Interviewer: What stands out at this site?

Designer: A phenylalanine on a strand of the target, a PqqD family protein from Myxococcia, with an arginine and an aspartate close by in sequence.

Interviewer: Here is the target sequence: MSSLKQNSSVHFRNFDEHLILLDPNNALLHQLNEVGARIWELCDGQHTANEIANTLAQEYDVSVEQAREDLEQFTTQLKAKNLVTVGSSATT

And the starting design, an 88-residue minibinder: MKLSVTISFFSSLSKKKRKRLLRFIVDLLSEVYPPDDEEIERAYEEGMEKYSDIEVLKKLMKKAKKLQAKQLSRQASQQLDADLEEEQ

Computed backbone of the complex, before any changes:
């Protein structure tokens, strides 16, 4: 089972309803909206993508299929920027 | 949904919120590059006297890029020193 885990080198802090990430290895800032910040919080190495999608579907009252599509699009960007790592060793 | 801190996001904020975000960025950069926190603060203060909020944001991010390179150089130097001590 693969899981998503925040890259420990990334610093982040809330700014109002947004989350600001700083990637010190690239000196780049990223702003996440409310949903992105929630997904970021769930990338703790303890959740599979399916578990995250189920949580988002429940919290935002959308279908699991919609949540999965949104999650995949967002996490693809996170992976491409090295903001998260993919763990093969996550235990459910 | 997109990952960005963009000029668009910054420009959408009120004047007060733009200043708060700049202060927030200074604090965050100081946390990430702690040996250079005074340099970051000085760049912010000098920039706010001379330039618009957007130009200050650009200057802070340019400073951050320089500090990232400096931090990598410090790490490389520290590793070399450790290796030399081991050979003794």
């Amino acid at each position: 089972m693969s899981s998503l885990k925040q890259n420990s080198s990334v610093h982040f802090r809330n700014f109002d309803e947004h989350l600001i990430l700083l990637d010190p290895n690239n000196a780049l800032l990223h702003q996440l909206n409310e949903v992105g910040a929630r997904i970021w919080e769930l990338c703790d190495g303890q959740h599979t993508a399916n578990e995250i999608a189920n949580t988002l579907a429940q919290e935002y009252d959308v279908s699991v299929e919609q949540a999965r599509e949104d999650l995949e699009q967002f996490t693809t960007q996170l992976k491409a920027k090295n903001l998260v790592t993919v763990g093969s060793s996550a235990t459910t | 949904m997109k990952l960005s801190v963009t000029i668009s996001f910054f420009s959408s904020l009120s004047k007060k919120k733009r200043k708060r975000l700049l202060r927030f960025i200074v604090d965050l950069l100081s946390e990430v590059y702690p040996p250079d926190d005074e340099e970051i603060e000085r760049a912010y203060e000098e920039g706010m006297e001379k330039y618009s909020d957007i130009e200050v944001l650009k200057k802070l991010m340019k400073k951050a890029k320089k500090l990232q390179a400096k931090q990598l150089s410090r790490q490389a130097s520290q590793q070399l020193d450790a290796d030399l001590e081991e050979e003794q």

How do they meet?

Designer: The binder's second helix lies across target F15, I20 and L22, while its N-terminal loop runs beside target L29 to L32. Structures and outcomes alike are computed, not measured, with each mutation judged by a model's assessment of the interface. Every trial is compared with the reference, the best design so far.

Interviewer: What does L3P/S4T do to the binder?

Designer: It ranks about the same, so the start remains the reference. Binder L3 gives up its contacts with target L32, F74, Q77 and K81, and position 4 loses a backbone hydrogen bond to target Q31. Apparently neither is essential here.

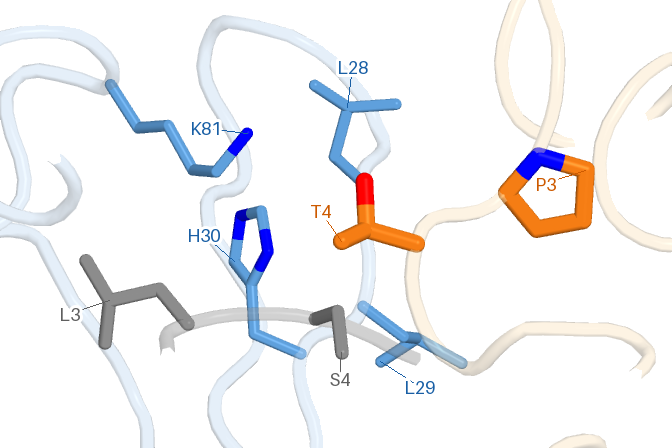
L3P/S4T near target L29, H30 and K81, with old side chains gray, new ones orange and target residues blue. Dashes in these pictures mark polar contacts in a single prediction; some don't hold up in repeat predictions, and the text doesn't count them.

Interviewer: And K2Q/R20N?

Designer: That ranks worse and is dropped. Binder R20 rests against target F15 and forms a salt bridge with D16, whereas the short, neutral asparagine only grazes F15. Position 2 makes little contact either way, so R20N is the likelier cause.

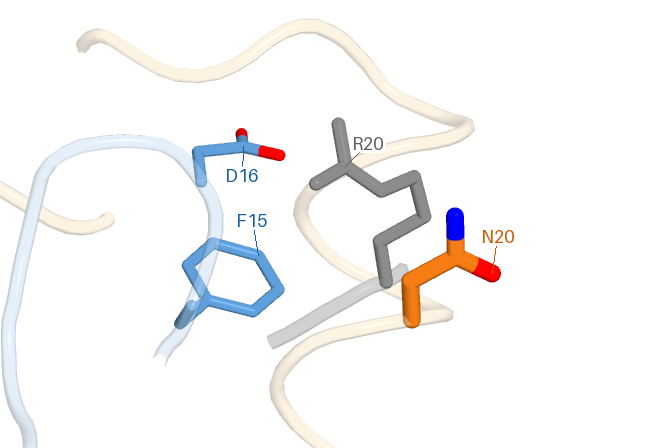
R20N beside target F15 and D16.

Interviewer: What about K17L/D27I?

Designer: A large predicted loss, with no reliable placement of the binder. Leucine cannot keep binder K17's salt bridge to target D16, and isoleucine removes a negative charge near target R13. Either could matter.

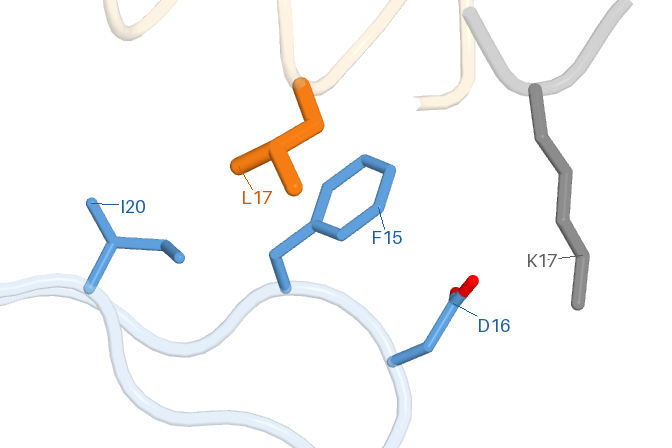
K17L with target F15, D16 and I20.

Interviewer: How does L21V/K65D fare?

Designer: Far worse, and the model cannot settle on an arrangement. Valine shortens a side chain that touches target F15, while aspartate reverses a charge at the fringe, near target A27. This trial cannot separate the two.

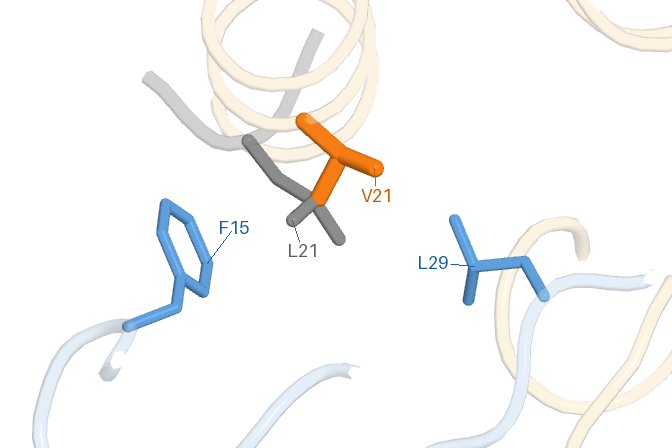
L21V with target F15 and L29.

Interviewer: Then I25Y/L28Y?

Designer: It is far inferior by the score, again without a trustworthy pose. In the reference, binder I25 meets target L29 and binder L28 meets target L22. These aliphatic contacts may leave no room for a pair of bulky rings with polar tips.

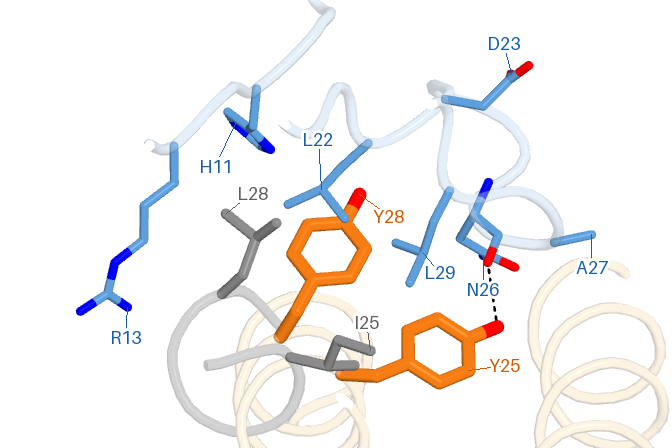
I25Y/L28Y among target H11, R13, L22 and L29.

Interviewer: What happens with V5F/T6D?

Designer: The modelled interaction gets stronger, and this becomes the reference. Binder V5 contacts target L29, but phenylalanine spreads across I20, L29, H30 and Q31. Position 6 has no consistent contact before or after, so the ring's wider coverage is the plausible reason, though it is not isolated.

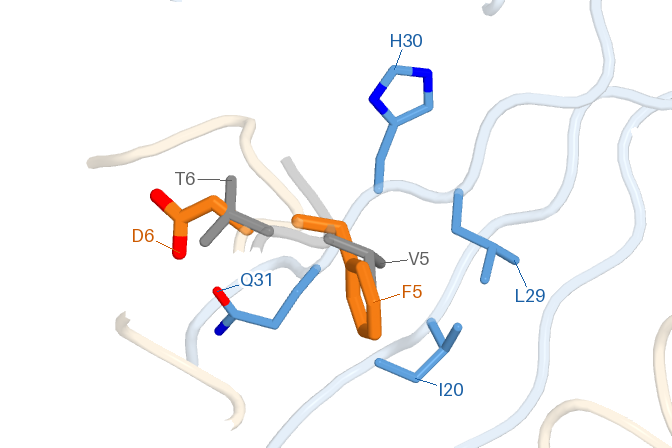
V5F/T6D beside target I20, L29, H30 and Q31.

Interviewer: And I25T/Q68I?

Designer: A predicted loss, so the reference stands. Threonine scarcely reaches target L29, where binder I25 supplies a nonpolar contact. Isoleucine at 68 cannot make glutamine's hydrogen bond to the backbone of target N25, and sits against P24 instead. The binder also shifts, which blurs the cause.

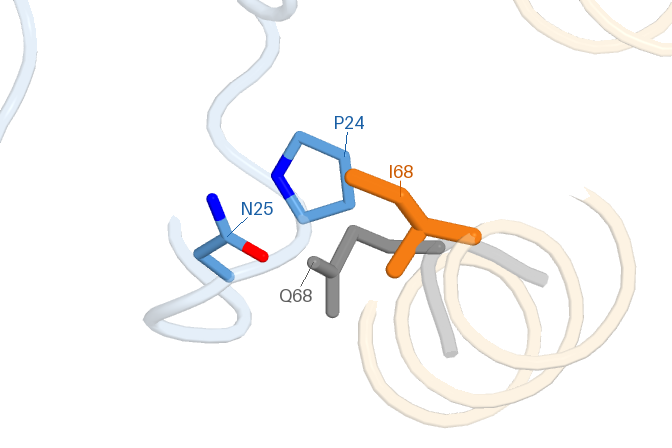
Q68I near target P24 and N25.

Interviewer: What about S4N/F24W?

Designer: It ranks worse. Binder F24 covers target R13, N14, F15 and I20, but tryptophan keeps only R13 and I20. The larger ring may fit poorly beside F15. Position 4 stays peripheral.

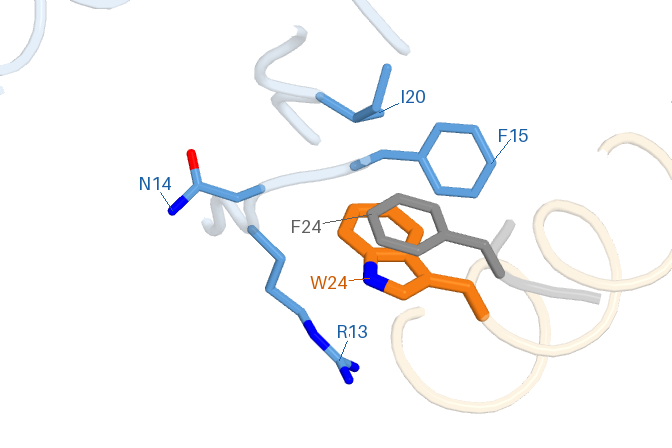
F24W with target R13, N14, F15 and I20.

Interviewer: How about L3G/F24I?

Designer: A predicted gain, and both mutations carry forward. Glycine abandons binder L3's contacts around target L32, F74 and K81, while I24 retains target R13 and F15. Meanwhile binder F9 and L13 pick up target F15, and binder L21 picks up target I20. Perhaps a smaller residue at 24 lets its neighbours settle in, but neither mutation can take sole credit.

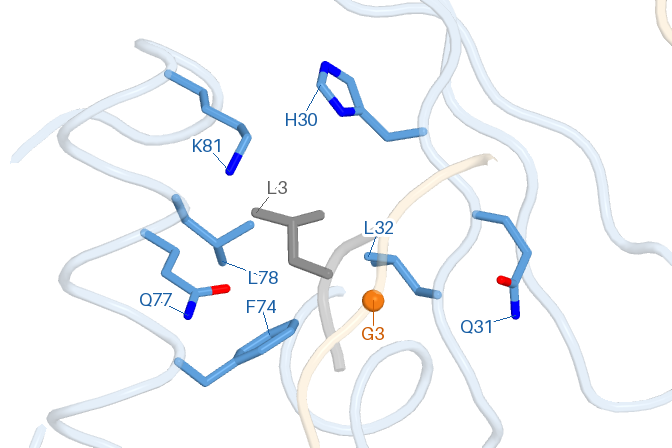
L3G near target L32, F74, Q77 and K81.

Interviewer: And G3Y/S4T?

Designer: No real change, so neither is kept. Tyrosine only brushes target Q31, L32 and N33, and threonine stays at the margin. Bulk at position 3 seems to add little.

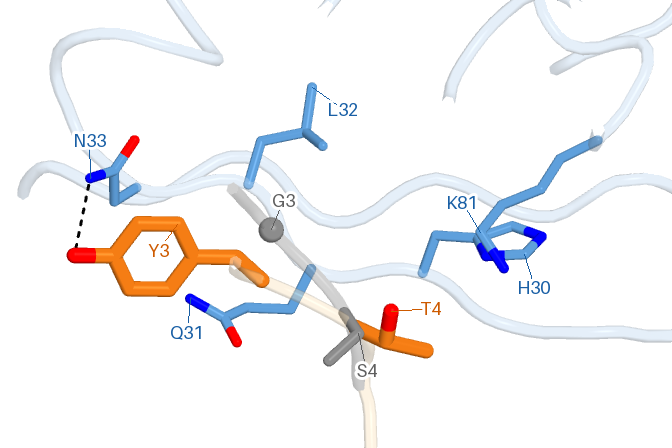
G3Y/S4T beside target H30, Q31, L32, N33 and K81.

Interviewer: What does F5L/L13G do?

Designer: The modelled interaction gets much weaker. Leucine at 5 leaves target L29 and Q31 for H30, L32 and K81, and glycine erases binder L13's contact with target F15. The binder moves, with F9 losing target F15 and H18, and K17 losing its salt bridge. The pair may remove anchors on both sides of the first helix.

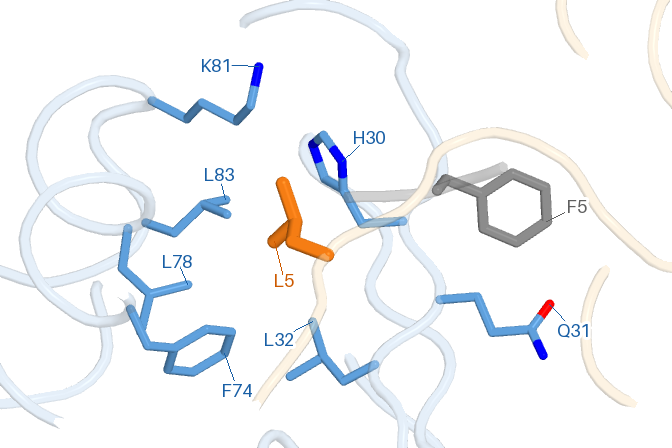
F5L with target H30, L32 and K81.

Interviewer: And M1S/K2N?

Designer: That is superior by the score and becomes the reference. Serine gives up methionine's contacts with target I39 and F74, but N2 nestles against target L32 and F74 and hydrogen bonds to N33, including its backbone. Binder G3 also gains a backbone hydrogen bond to target Q31. A small amide seems well suited to pinning the loop along this strand.

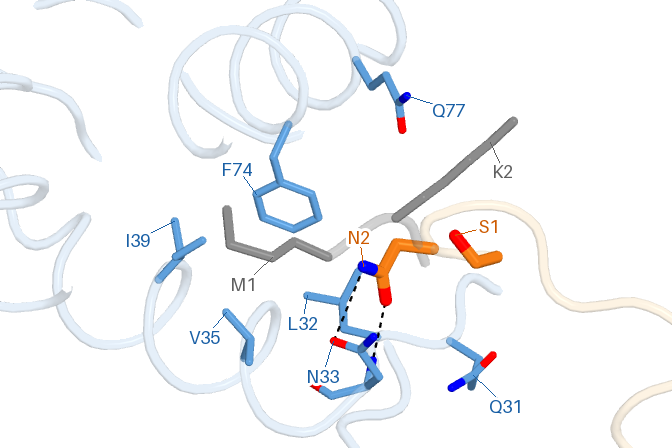
M1S/K2N near target Q31, L32, N33, I39 and F74.

Interviewer: What about L28V/E31M?

Designer: It ranks far worse. Binder L28 touches target H11, F12, R13, I20 and L22, and the shorter valine misses F12 and I20. Methionine forfeits binder E31's hydrogen bond to target H11 and its salt bridge with R13. Lost packing and lost charge pairing could both contribute.

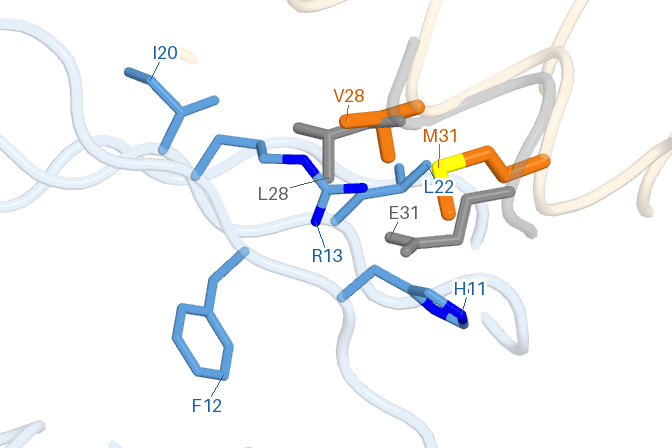
L28V/E31M with target H11, F12, R13, I20 and L22.

Interviewer: How does F5W/K17Q compare?

Designer: About level, and the reference is unchanged. Tryptophan covers target L29, H30 and Q31 as phenylalanine does, and adds I20, though binder N2 and G3 each lose a hydrogen bond. Glutamine drops the salt bridge to target D16, so that bridge looks dispensable here, unless the larger ring compensates.

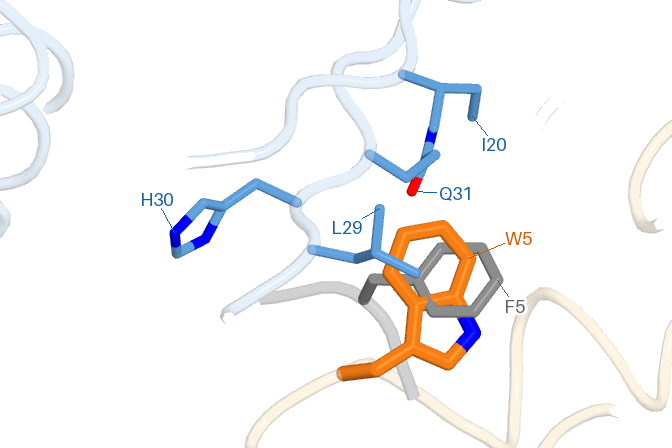
F5W beside target I20, L29, H30 and Q31.

Interviewer: And V32A/E45R?

Designer: This ranks better and is adopted as the reference. Alanine touches target H11, L22 and P24 just as valine does, and binder position 45, in the third helix, has no lasting contact in either form. The contacts don't explain the gain.

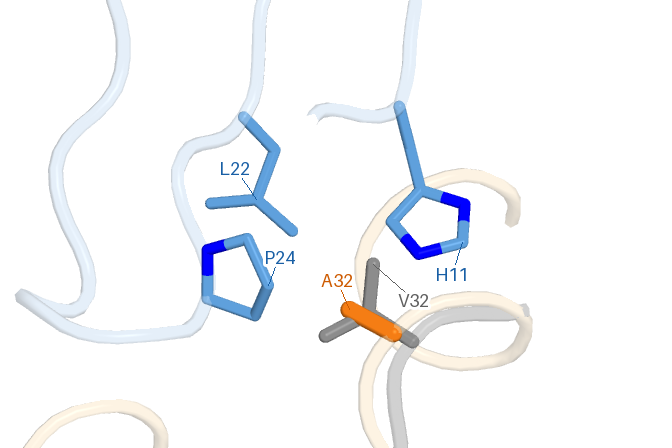
V32A with target H11, L22 and P24.

Interviewer: What about L21V/L57M?

Designer: The prediction hardly moves, so neither is retained. Valine still reaches target F15 and I20, and methionine just grazes target L29. Tolerance of L21V here casts suspicion on K65D in the earlier pairing, although the surrounding sequence has changed since.

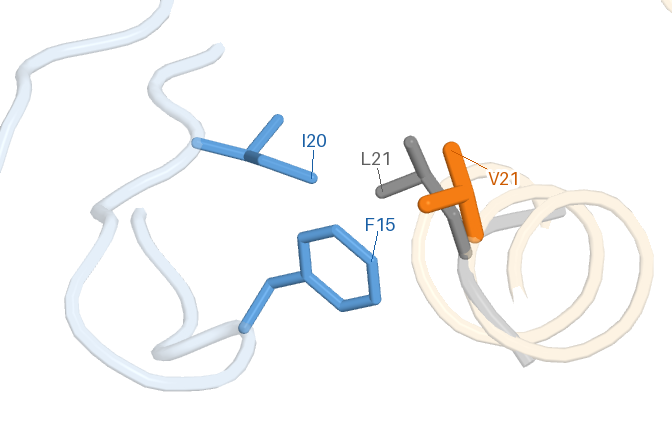
L21V beside target F15 and I20.

Interviewer: Then F9Y/L28S?

Designer: A large predicted loss. Serine hydrogen bonds to target R13 but surrenders leucine's contacts with H11, F12, I20 and L22. Tyrosine at 9 leaves target F15 and H18 for I20, the binder shifts, and its R20 loses the bridge to target D16. A new hydrogen bond seems poor compensation for so much nonpolar contact.

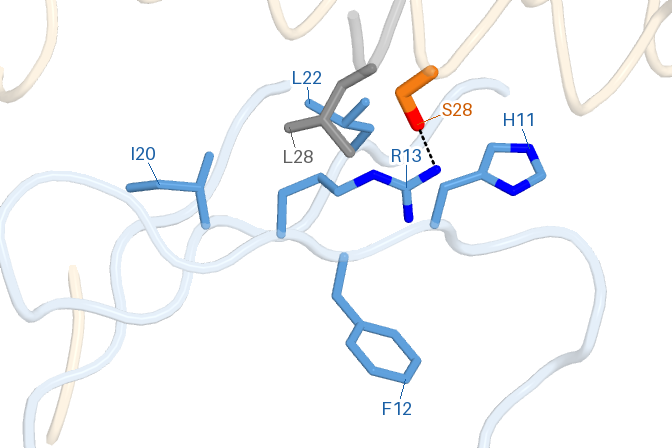
L28S with target H11, F12, R13, I20 and L22.

Interviewer: And L21V/V56I?

Designer: Effectively a tie, leaving the reference in place. Valine again keeps target F15 and I20, and position 56 stays off the interface. Binder N2 loses its hydrogen bonds to target N33 without an evident penalty, which cautions against giving them too much weight.

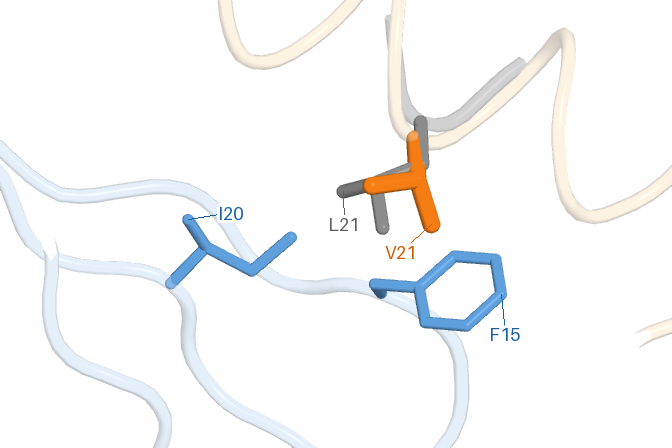
L21V near target F15 and I20.

Interviewer: What does R20V/L28R do?

Designer: The modelled interaction becomes far weaker. Valine still touches target F15 but cannot pair with D16. Arginine at 28 hydrogen bonds to target H11, yet loses F12 and I20 and brings a positive charge close to target R13. Repulsion and the missing salt bridge may both help displace the binder.

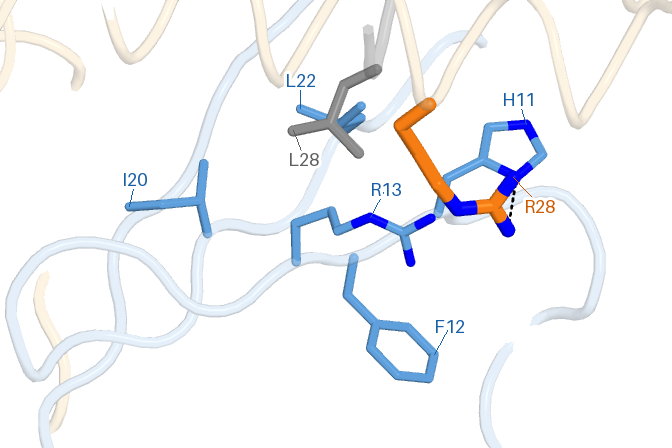
L28R among target H11, F12, R13, I20 and L22.

Interviewer: Which design comes out best overall?

Designer: The one carrying M1S/K2N/L3G/V5F/T6D/F24I/V32A/E45R. It ranks far better than the start, and its interface is predicted with confidence.

Its sequence is: SNGSFDISFFSSLSKKKRKRLLRIIVDLLSEAYPPDDEEIERAYREGMEKYSDIEVLKKLMKKAKKLQAKQLSRQASQQLDADLEEEQ

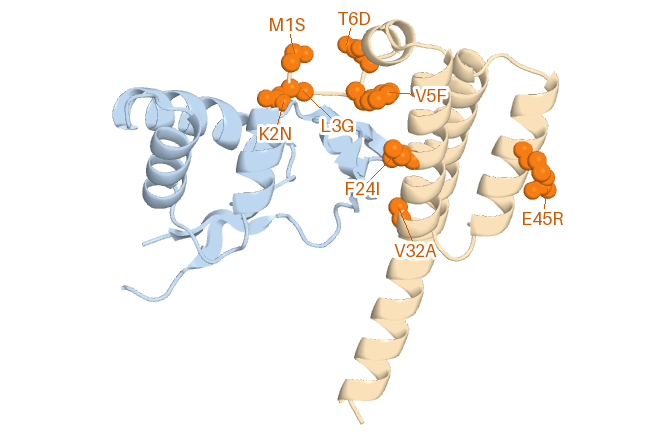
The final complex, with the target pale blue, the binder pale orange and side chains that differ from the start as orange spheres.

Interviewer: So what does this target want from a binder?

Designer: The predictions favor nonpolar cover over its strands, with charged partners at the edges. Binder L28 sits centrally, between target H11, R13, I20 and L22. Every variant replacing it, with tyrosine, valine, serine or arginine, ranks far worse, though each carries a second mutation. Binder F9, L13, L21 and I24 surround target F15, with valine tolerated at 21, and binder I25 meets target L29. At the rim, the favored designs keep binder R20 opposite target D16, E31 opposite R13, and Q68 hydrogen bonded to the backbone of N25.

Along target L29 to N33, the predictions favor an aromatic ring at binder position 5 and small residues ahead of it, including asparagine at 2. Positions 3 and 4 look permissive. The changes to avoid, as far as paired mutations can show, are tryptophan at 24, stripping the nonpolar side chains around target F15 and L29, removing the charge at 20 or 31, and placing a positive charge beside target R13.